Scientist: A tyrosine on a helix of YbgF, a bacterial Tol-Pal system protein, sits in the middle of the site facing our antibody Fv. The target sequence is: MTGDANTDYNAAIALVKDASRQDDAMVAFQNFVKKYPDSTYQPNANYWLGQLNYNKGKKDDAAFYFASVGEELPEIAKSA

The starting design is: VH: QITLKESGPTLVKPTQTLTLTCTVSGFSLTSYDVHWIRQPPGKALEWLGVIFIFGFKRYNAAFMSRLTITKDNSKNQVVLTMNNMDPVDTATYYCARTDHLDQYADYWGQGTLVTVSS VL: DIQMTQSPSSLSASVGDRVTITCKASQDIGSMLAWYQQKPGKAPKLLIYDASNRYTGVPDRFSGSGYGTDFTFTISSLQPEDIATYFCQQSGIFPYTFGQGTKLEIK

In silico complex, binder last:
């Protein structure tokens, strides 16, 4: 487990838990999934991106990210 | 009032398929994720998987080859199917909900004990 | 998978005592930890989420703290109705995993 991926993931989580920082959380998770394509955090990061897009009314984008979490796609290897 | 209730057989023979239904009330399956969690007698709880508000699923890899979770939003039902049951699968099975914004389970069903034996 | 190790596995205490239970994660999970109470024959109840936040309706004698890998659950003044098994759960990475539980008894 890389300390950088874990550190960046937890920093993004802190942003998502702050109601005033949801846009920052979105950017942080978008950057995370690009920077760490092999991280075991990928499914969880896509889950949060799904939630954040859902809260903004972006239901098609939310569905995309939730599909990247699920088992019906080989998503863990392909969500990047 | 928010409730979840597990129903299905309480005795299953080895190699058979278990099907459990979680019937929910007081909330919509379009607003909350539902998880399946089991507890073998005297052992820790084991997370089996989740079905999300949009119907996509994530399974624990240890069970993924024999586990299916489905739901019907209009019937307020979430269904667990587990193939090839073994005596080690004997456990109390729970369904529980989480807010789609976080992953802590604020309401649980009462649980159903499923015994796997000849 | 993240292993959650609770300590102790059981304990006995008197009404009014301060009770402390610990949970250790095998890797850093930030604050993504919950504590549950389970009475015999009953469903688990959520007490603490995000390591330190009391769930709605939970008495203020229950508290949680910690970040990263080391977490603590405390009952500040034990009451008779607090007899139960307590367990932690991490929600930081799939699959979610639980501690083995701590059985709490009244002397």
């Amino acid at each position: 487990m890389t300390g950088d991926a874990n550190t960046d993931y937890n920093a993004a989580i802190a942003l998502v838990k702050d109601a005033s920082r949801q846009d920052d959380a979105m950017v942080a998770f978008q950057n995370f999934v690009k920077k760490y394509p092999d991280s075991t955090y990928q499914p969880n990061a896509n889950y949060w991106l799904g939630q954040l897009n859902y809260n903004k009314g972006k239901k098609d984008d939310a569905a995309f990210y939730f599909a990247s979490v699920g088992e019906e796609l080989p998503e863990i290897a392909k969500s990047a | 009032q928010i409730t979840l209730k597990e129903s299905g057989p309480t005795l299953v023979k080895p190699t058979q398929t278990l099907t459990l239904t979680c019937t929910v009330s007081g909330f919509s399956l379009t607003s909350y994720d539902v998880h399946w969690i089991r507890q073998p007698p005297g052992k820790a709880l084991e997370w089996l998987g989740v079905i999300f508000i949009f119907g996509f699923k994530r399974y624990n890899a240890a069970f993924m080859s024999r586990l299916t979770i489905t739901k019907d939003n209009s019937k307020n039902q979430v269904v667990l199917t587990m193939n090839n049951m073994d005596p080690v699968d004997t456990a109390t099975y729970y369904c529980a909900r989480t807010d789609h914004l976080d992953q802590y389970a604020d309401y649980w069903g009462q649980g159903t004990l499923v015994t796997v034996s000849s | 998978d993240i292993q959650m190790t609770q300590s102790p596995s059981s304990l006995s205490a008197s009404v009014g005592d301060r009770v402390t239970i610990t949970c250790k994660a095998s890797q850093d999970i930030g604050s993504m930890l919950a504590w549950y109470q389970q009475k015999p024959g009953k469903a688990p109840k959520l007490l603490i989420y995000d390591a330190s936040n009391r769930y709605t309706g939970v008495p203020d004698r229950f508290s949680g703290s910690g970040y990263g890998t080391d977490f603590t659950f405390t009952i500040s003044s034990l009451q008779p109705e607090d007899i139960a098994t307590y367990f932690c759960q991490q929600s930081g990475i799939f699959p979610y995993t639980f501690g083995q539980g701590t059985k709490l008894e009244i002397k």

How do they meet?

Colleague: Every structure and binding change here is computed, not measured. That tyrosine, Y47, lies against the binder's H:F52 and H:Q103. H: and L: mark the heavy and light chains, target residues have no prefix, and numbering is sequential along each chain. Edits go onto the template, meaning the best design so far.

Scientist: Does H:F56N/L:Q27P reduce binding to the target?

Colleague: Yes, it reduces predicted binding, so the template stays. In CDR-H2, H:F56 rests on F66 and A67, while L:Q27 in CDR-L1 hydrogen-bonds to Y41. Asparagine lacks the aromatic ring and proline lacks the side-chain amide, so either edit could hurt, but the variant has no reliable placement to inspect.

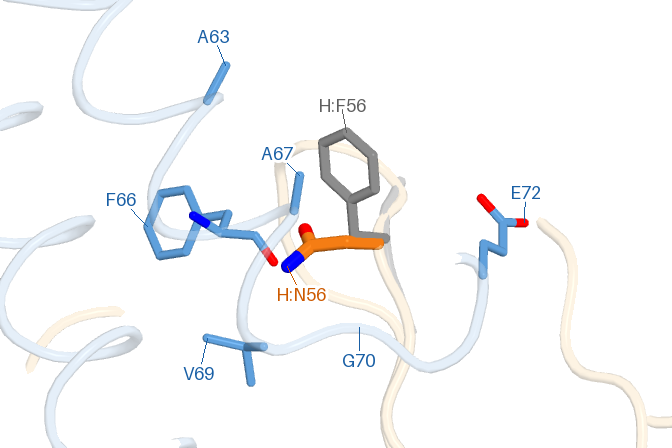
H:F56N laid onto the template's pose near F66 and A67, with the old side chain gray, the new one orange and target residues blue. These views use one predicted model apiece and draw its polar contacts as dashes; the text goes by what most predictions agree on, which may be fewer bonds.

Scientist: Could H:D33N/H:F56Y/H:H100N give the binder a tighter hold?

Colleague: No, the modelled hold stays similar, and the template is unchanged. H:N33 hydrogen-bonds to Y47, which the aspartate only grazes. H:Y56 covers F66 and A67 as phenylalanine does. In CDR-H3, H:N100 still bonds to Y47 and Q51, now reaching Q51 through its side chain. Similar chemistry seems to do similar work.

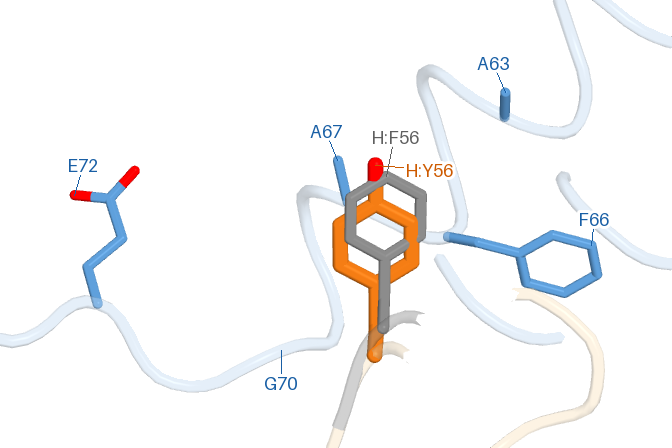
H:F56Y beside the target's A63, F66 and A67.

Scientist: Tighter or looser binding after H:D33T/H:Y59H/L:F94Q?

Colleague: Far looser in the prediction, so none is kept. In the template, H:D33 has little contact, H:Y59 leans on E71, and L:F94 in CDR-L3 covers P43 and N44, with a backbone hydrogen bond to N44. Removing a ring from a proline's surface is a plausible cost, but the new arrangement is uncertain and the edits can't be separated.

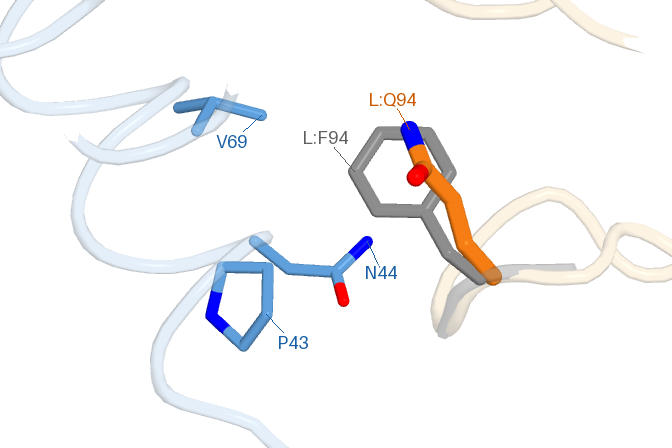
L:F94Q laid onto the template's pose near the target's P43, N44 and V69.

Scientist: Quick question: does H:F56W/L:Y96Q make the binder bind better?

Colleague: No, it is predicted to bind worse, and the template stands. Tryptophan may be too bulky where H:F56 meets F66 and A67. L:Y96 only brushes N44, though it might support neighbouring loops. Without a dependable structure for the variant, both ideas are guesses.

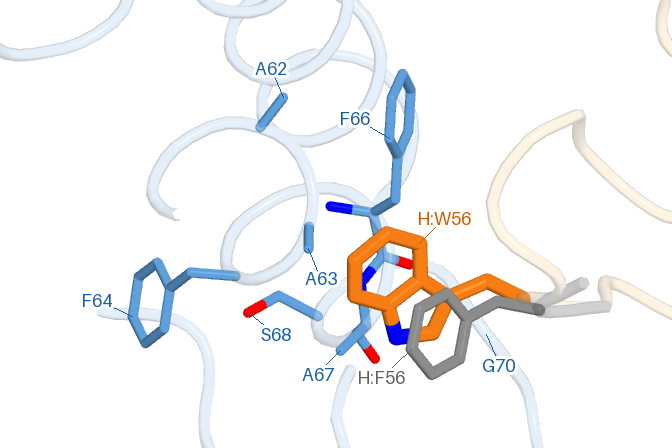
H:F56W laid onto the template's pose near the target's A63, F66 and A67.

Scientist: Does H:L101N/L:D50Q reduce binding?

Colleague: Yes, computed binding falls, so both are dropped. L:D50 in CDR-L2 forms a salt bridge with K17, which neutral glutamine cannot do. H:L101 sits loosely near W48 and Q51, and asparagine makes that spot polar. Either could matter, but where this variant docks is unclear.

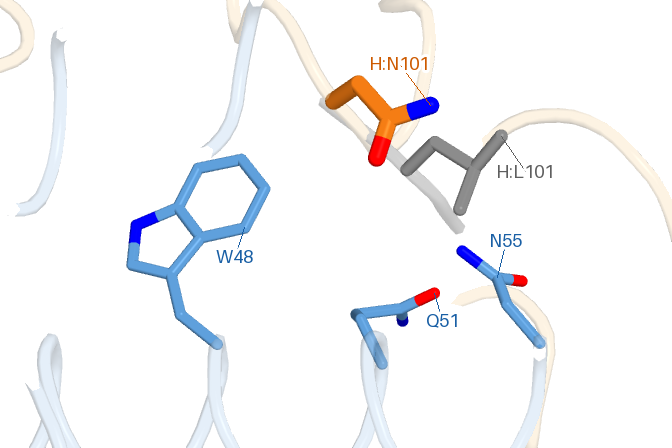
H:L101N near the target's W48, Q51 and N55.

Scientist: Could L:G92N/L:F94Y give a tighter hold?

Colleague: Yes, a tighter predicted hold, and this becomes the template. L:G92 offers only backbone hydrogen bonds, to Y9 and N44. Asparagine keeps the one to Y9, lies against that ring, and adds side-chain bonds to N10 and Y41. L:Y94 still covers P43 and N44 and now reaches V69, although neither position bonds to N44 here. The gain may come from an amide suiting this polar patch, from the longer aromatic side chain, or both.

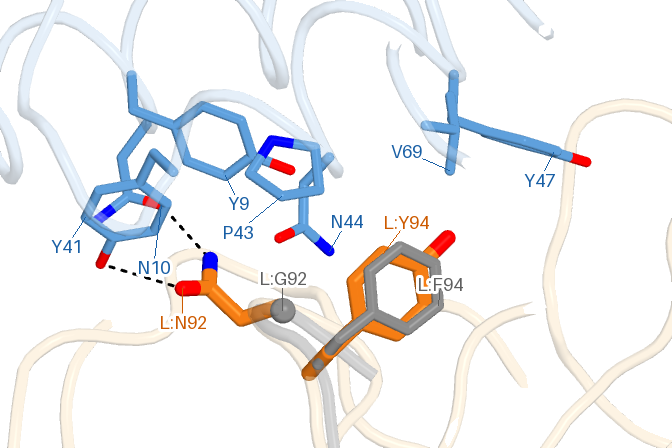
L:G92N/L:F94Y among the target's Y9, N10, Y41, P43, N44 and V69.

Scientist: Tighter or looser after H:Y104E/L:M32Y?

Colleague: Looser, as modelled, so the template stays. L:M32 touches I13 and W48. Tyrosine keeps I13, bonds to its backbone and meets K17, but leaves W48, and L:N92 stops resting on Y9. H:E104, like the tyrosine it replaces, hardly reaches K17, so its charge gains no salt bridge. Flexible methionine may fit better, or the unpaired acid may be costly.

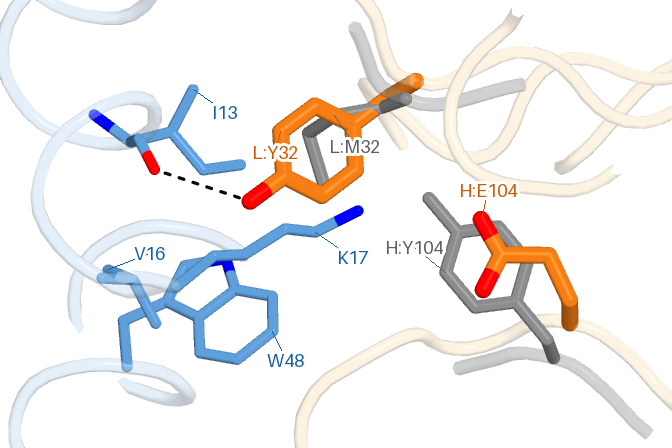
H:Y104E/L:M32Y near the target's I13, K17 and W48.

Scientist: Does H:I53Y/H:D102G make it bind the target better?

Colleague: Yes, predicted binding goes up, and both join the template. H:I53 lies against Y54 and F66, whereas tyrosine keeps F66 and both touches and hydrogen-bonds to Q51. H:G102 gives up the aspartate's salt bridge with K17. Nearby, H:F54 shifts from Y54 and A63 to Y47, H:F56 reaches L73, and H:Q103 stops pressing on Y47. A ring with a hydroxyl plausibly suits this partly polar surface, though glycine's flexibility could also contribute.

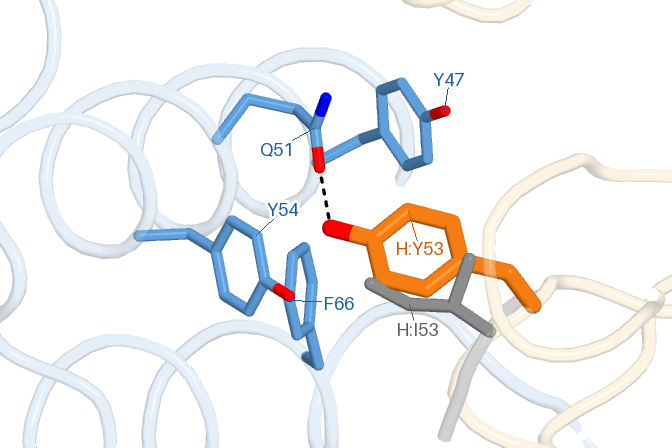
H:I53Y among the target's Y47, Q51, Y54 and F66.

Scientist: Does H:F52I/H:H100E/L:S31D reduce binding?

Colleague: No, it increases computed binding, and all are carried forward. L:S31 has no lasting contact, but aspartate forms a salt bridge with K17. H:I52 keeps Y47 and trades V69 for F66, while H:E100 retains histidine's backbone bond to Q51. Around them, H:D33 settles against Y47, H:Y53 and H:F54 meet Y54, H:F54 leaves Y47, and H:F56 leaves G70 and L73. The new charge pair and repacking around a smaller side chain are both reasonable explanations.

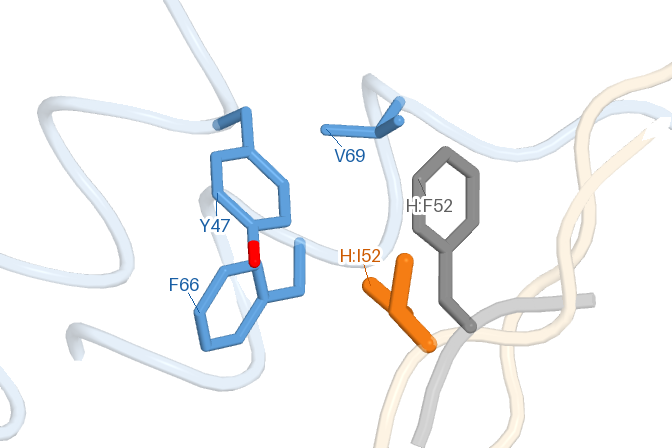
H:F52I beside the target's Y47, F66 and V69.

Scientist: Could L:I29S/L:I93L tighten the hold?

Colleague: No, the expected hold is about the same, and neither is kept. L:I29 and its serine replacement both just skim N10. L:L93 covers T40 and Y41 as its isomer does. L:N92 moves its backbone bond from Y9 to N44, L:D28 loses a bond to N10, and H:F56 picks up P74, apparently with little net effect.

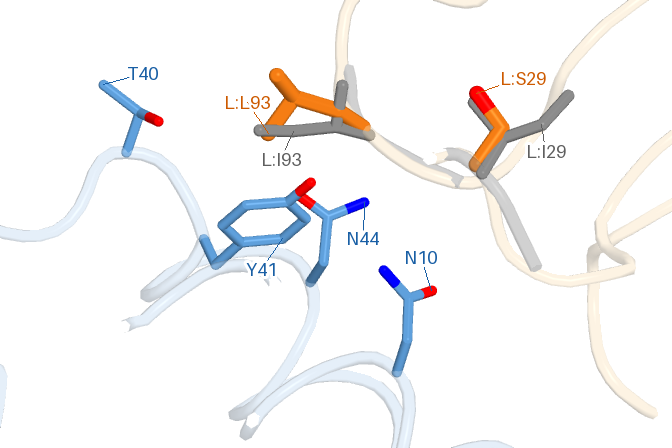
L:I29S/L:I93L near the target's N10, T40, Y41 and N44.

Scientist: Tighter or looser after H:K57G/L:Y96R?

Colleague: Looser, by prediction, so the template holds. The contacts don't explain it: H:G57 keeps lysine's backbone-to-backbone bond with E71, and L:R96 is as marginal to N44 as tyrosine is. Glycine might slacken CDR-H2, or arginine's charge might sit poorly where the antibody chains meet.

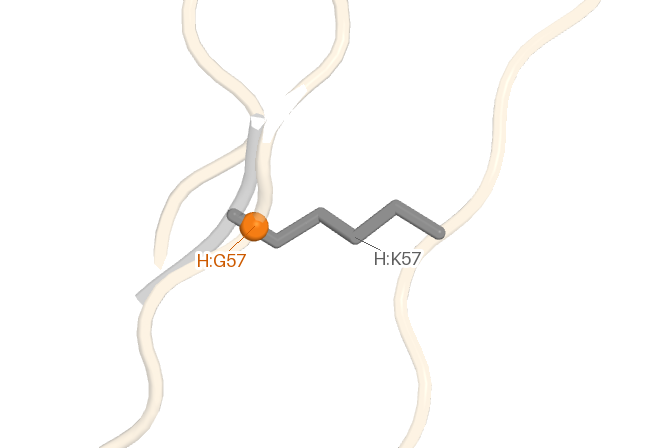
H:K57G, with no target residue close enough to be drawn.

Scientist: Quick question: does H:E100D/H:L101I/L:N92D improve binding?

Colleague: No, it is predicted to bind far worse and is set aside. H:D100 loses the backbone bond to Q51, and H:I101 draws back from W48, as does H:Q103, which turns to Y47. L:D92 keeps Y9 and Y41 but loses the bond to N10, perhaps because aspartate's side chain cannot donate a hydrogen bond as asparagine's can. With both CDR3 loops disturbed, no single edit takes the blame.

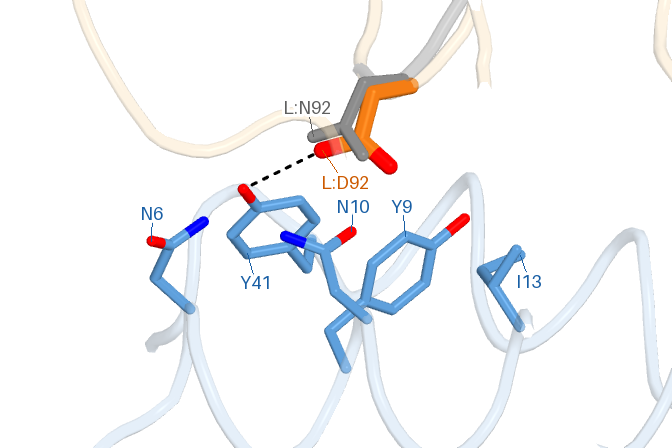
L:N92D among the target's N6, Y9, N10, I13 and Y41.

Scientist: Does H:I52L/H:R58H reduce binding?

Colleague: Yes, modelled binding drops, and the template remains. H:L52 keeps Y47 and F66 and adds V69, but H:D33 stops resting on Y47 and H:F54 leaves A62. H:H58 still meets P43 and bonds to the V69 backbone, yet this shorter, mostly neutral side chain lacks arginine's salt bridge with E71. Altered packing, the loss of arginine, or their combination could be responsible.

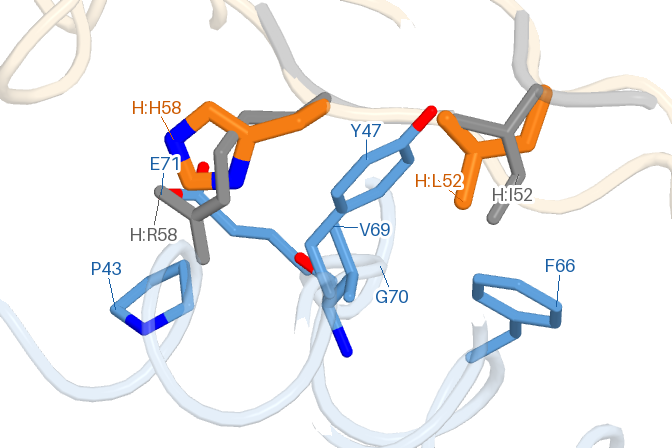
H:I52L/H:R58H near the target's P43, Y47, F66, V69 and E71.

Scientist: Could H:L101I/L:Y96T give a tighter hold?

Colleague: No, the predicted hold stays similar, leaving the template as it is. H:I101 eases away from W48, and L:T96 loses tyrosine's faint touch on N44, so neither contact seems essential. That also points toward H:E100D or L:N92D in the earlier large drop.

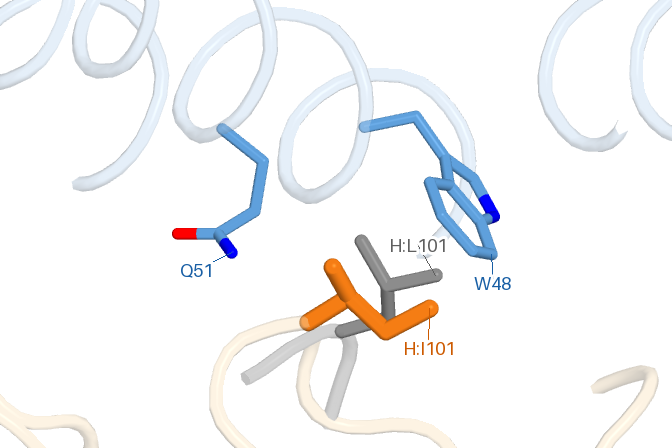
H:L101I beside the target's W48 and Q51.

Scientist: Tighter or looser after H:Y53V/H:L101I/L:Y94F?

Colleague: Neither, really, in the prediction, so the template stays. H:V53 keeps Y54 and F66 but loses Q51, H:I101 stays on W48 this time, and L:F94 makes all the tyrosine's contacts. H:T30 gains a backbone bond to Y54, H:I52 reaches V69, and H:F54 reaches K59. These may offset H:D33's lost packing on Y47 and the lost bonds from H:K57 and H:R58 to E71. Both hydroxyls and the E71 salt bridge look dispensable in this setting.

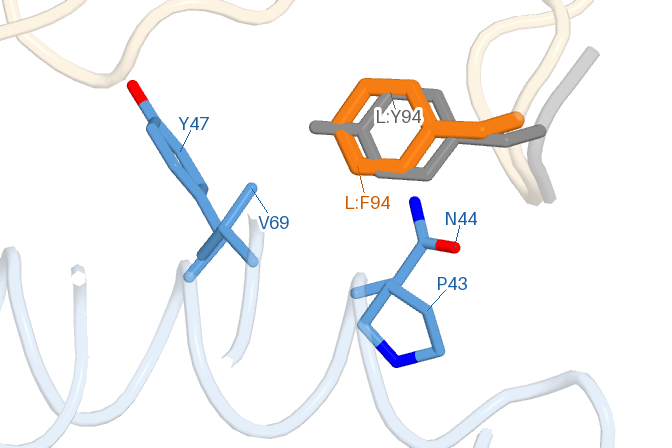
L:Y94F beside the target's P43, N44, Y47 and V69.

Scientist: Which design comes out best overall?

Colleague: The one carrying H:F52I/H:I53Y/H:H100E/H:D102G/L:S31D/L:G92N/L:F94Y. It is predicted to bind far better than the start, with a confidently modelled interface. Its sequence is: VH: QITLKESGPTLVKPTQTLTLTCTVSGFSLTSYDVHWIRQPPGKALEWLGVIIYFGFKRYNAAFMSRLTITKDNSKNQVVLTMNNMDPVDTATYYCARTDELGQYADYWGQGTLVTVSS VL: DIQMTQSPSSLSASVGDRVTITCKASQDIGDMLAWYQQKPGKAPKLLIYDASNRYTGVPDRFSGSGYGTDFTFTISSLQPEDIATYFCQQSNIYPYTFGQGTKLEIK

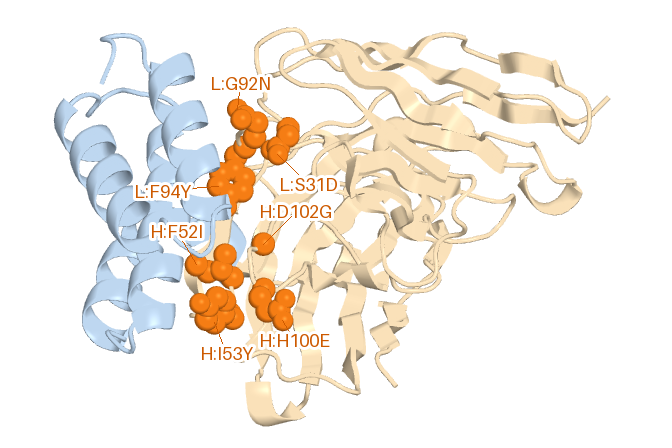
The whole final complex, with the target pale blue, the binder pale orange and side chains that differ from the start as orange spheres.

Scientist: So what does this target want from a binder?

Colleague: The predictions favor a hydrophobic CDR-H2 over Y47, Y54, F66 and the neighbouring alanines: H:I52, tyrosine or valine at H:53, H:F54, and phenylalanine or tyrosine at H:56. Beside it, H:R58 spans P43, V69 and E71, while H:D33 bonds to Y47 and the H:E100 backbone to Q51.

On the light chain, they favor phenylalanine or tyrosine at L:94 over P43 and N44, an aliphatic residue at L:93 against T40 and Y41, an amide at L:92 for N10 and Y41, and acids at L:31 and L:50 around K17.

The cautions are tentative because the edits come in groups. The largest predicted losses accompany glutamine at L:94, or aspartates at H:100 and L:92 together. The predictions also disfavor designs with asparagine or tryptophan at H:56, glycine at H:57, histidine at H:58, tyrosine at L:32, glutamine at L:50, or glutamine or arginine at L:96.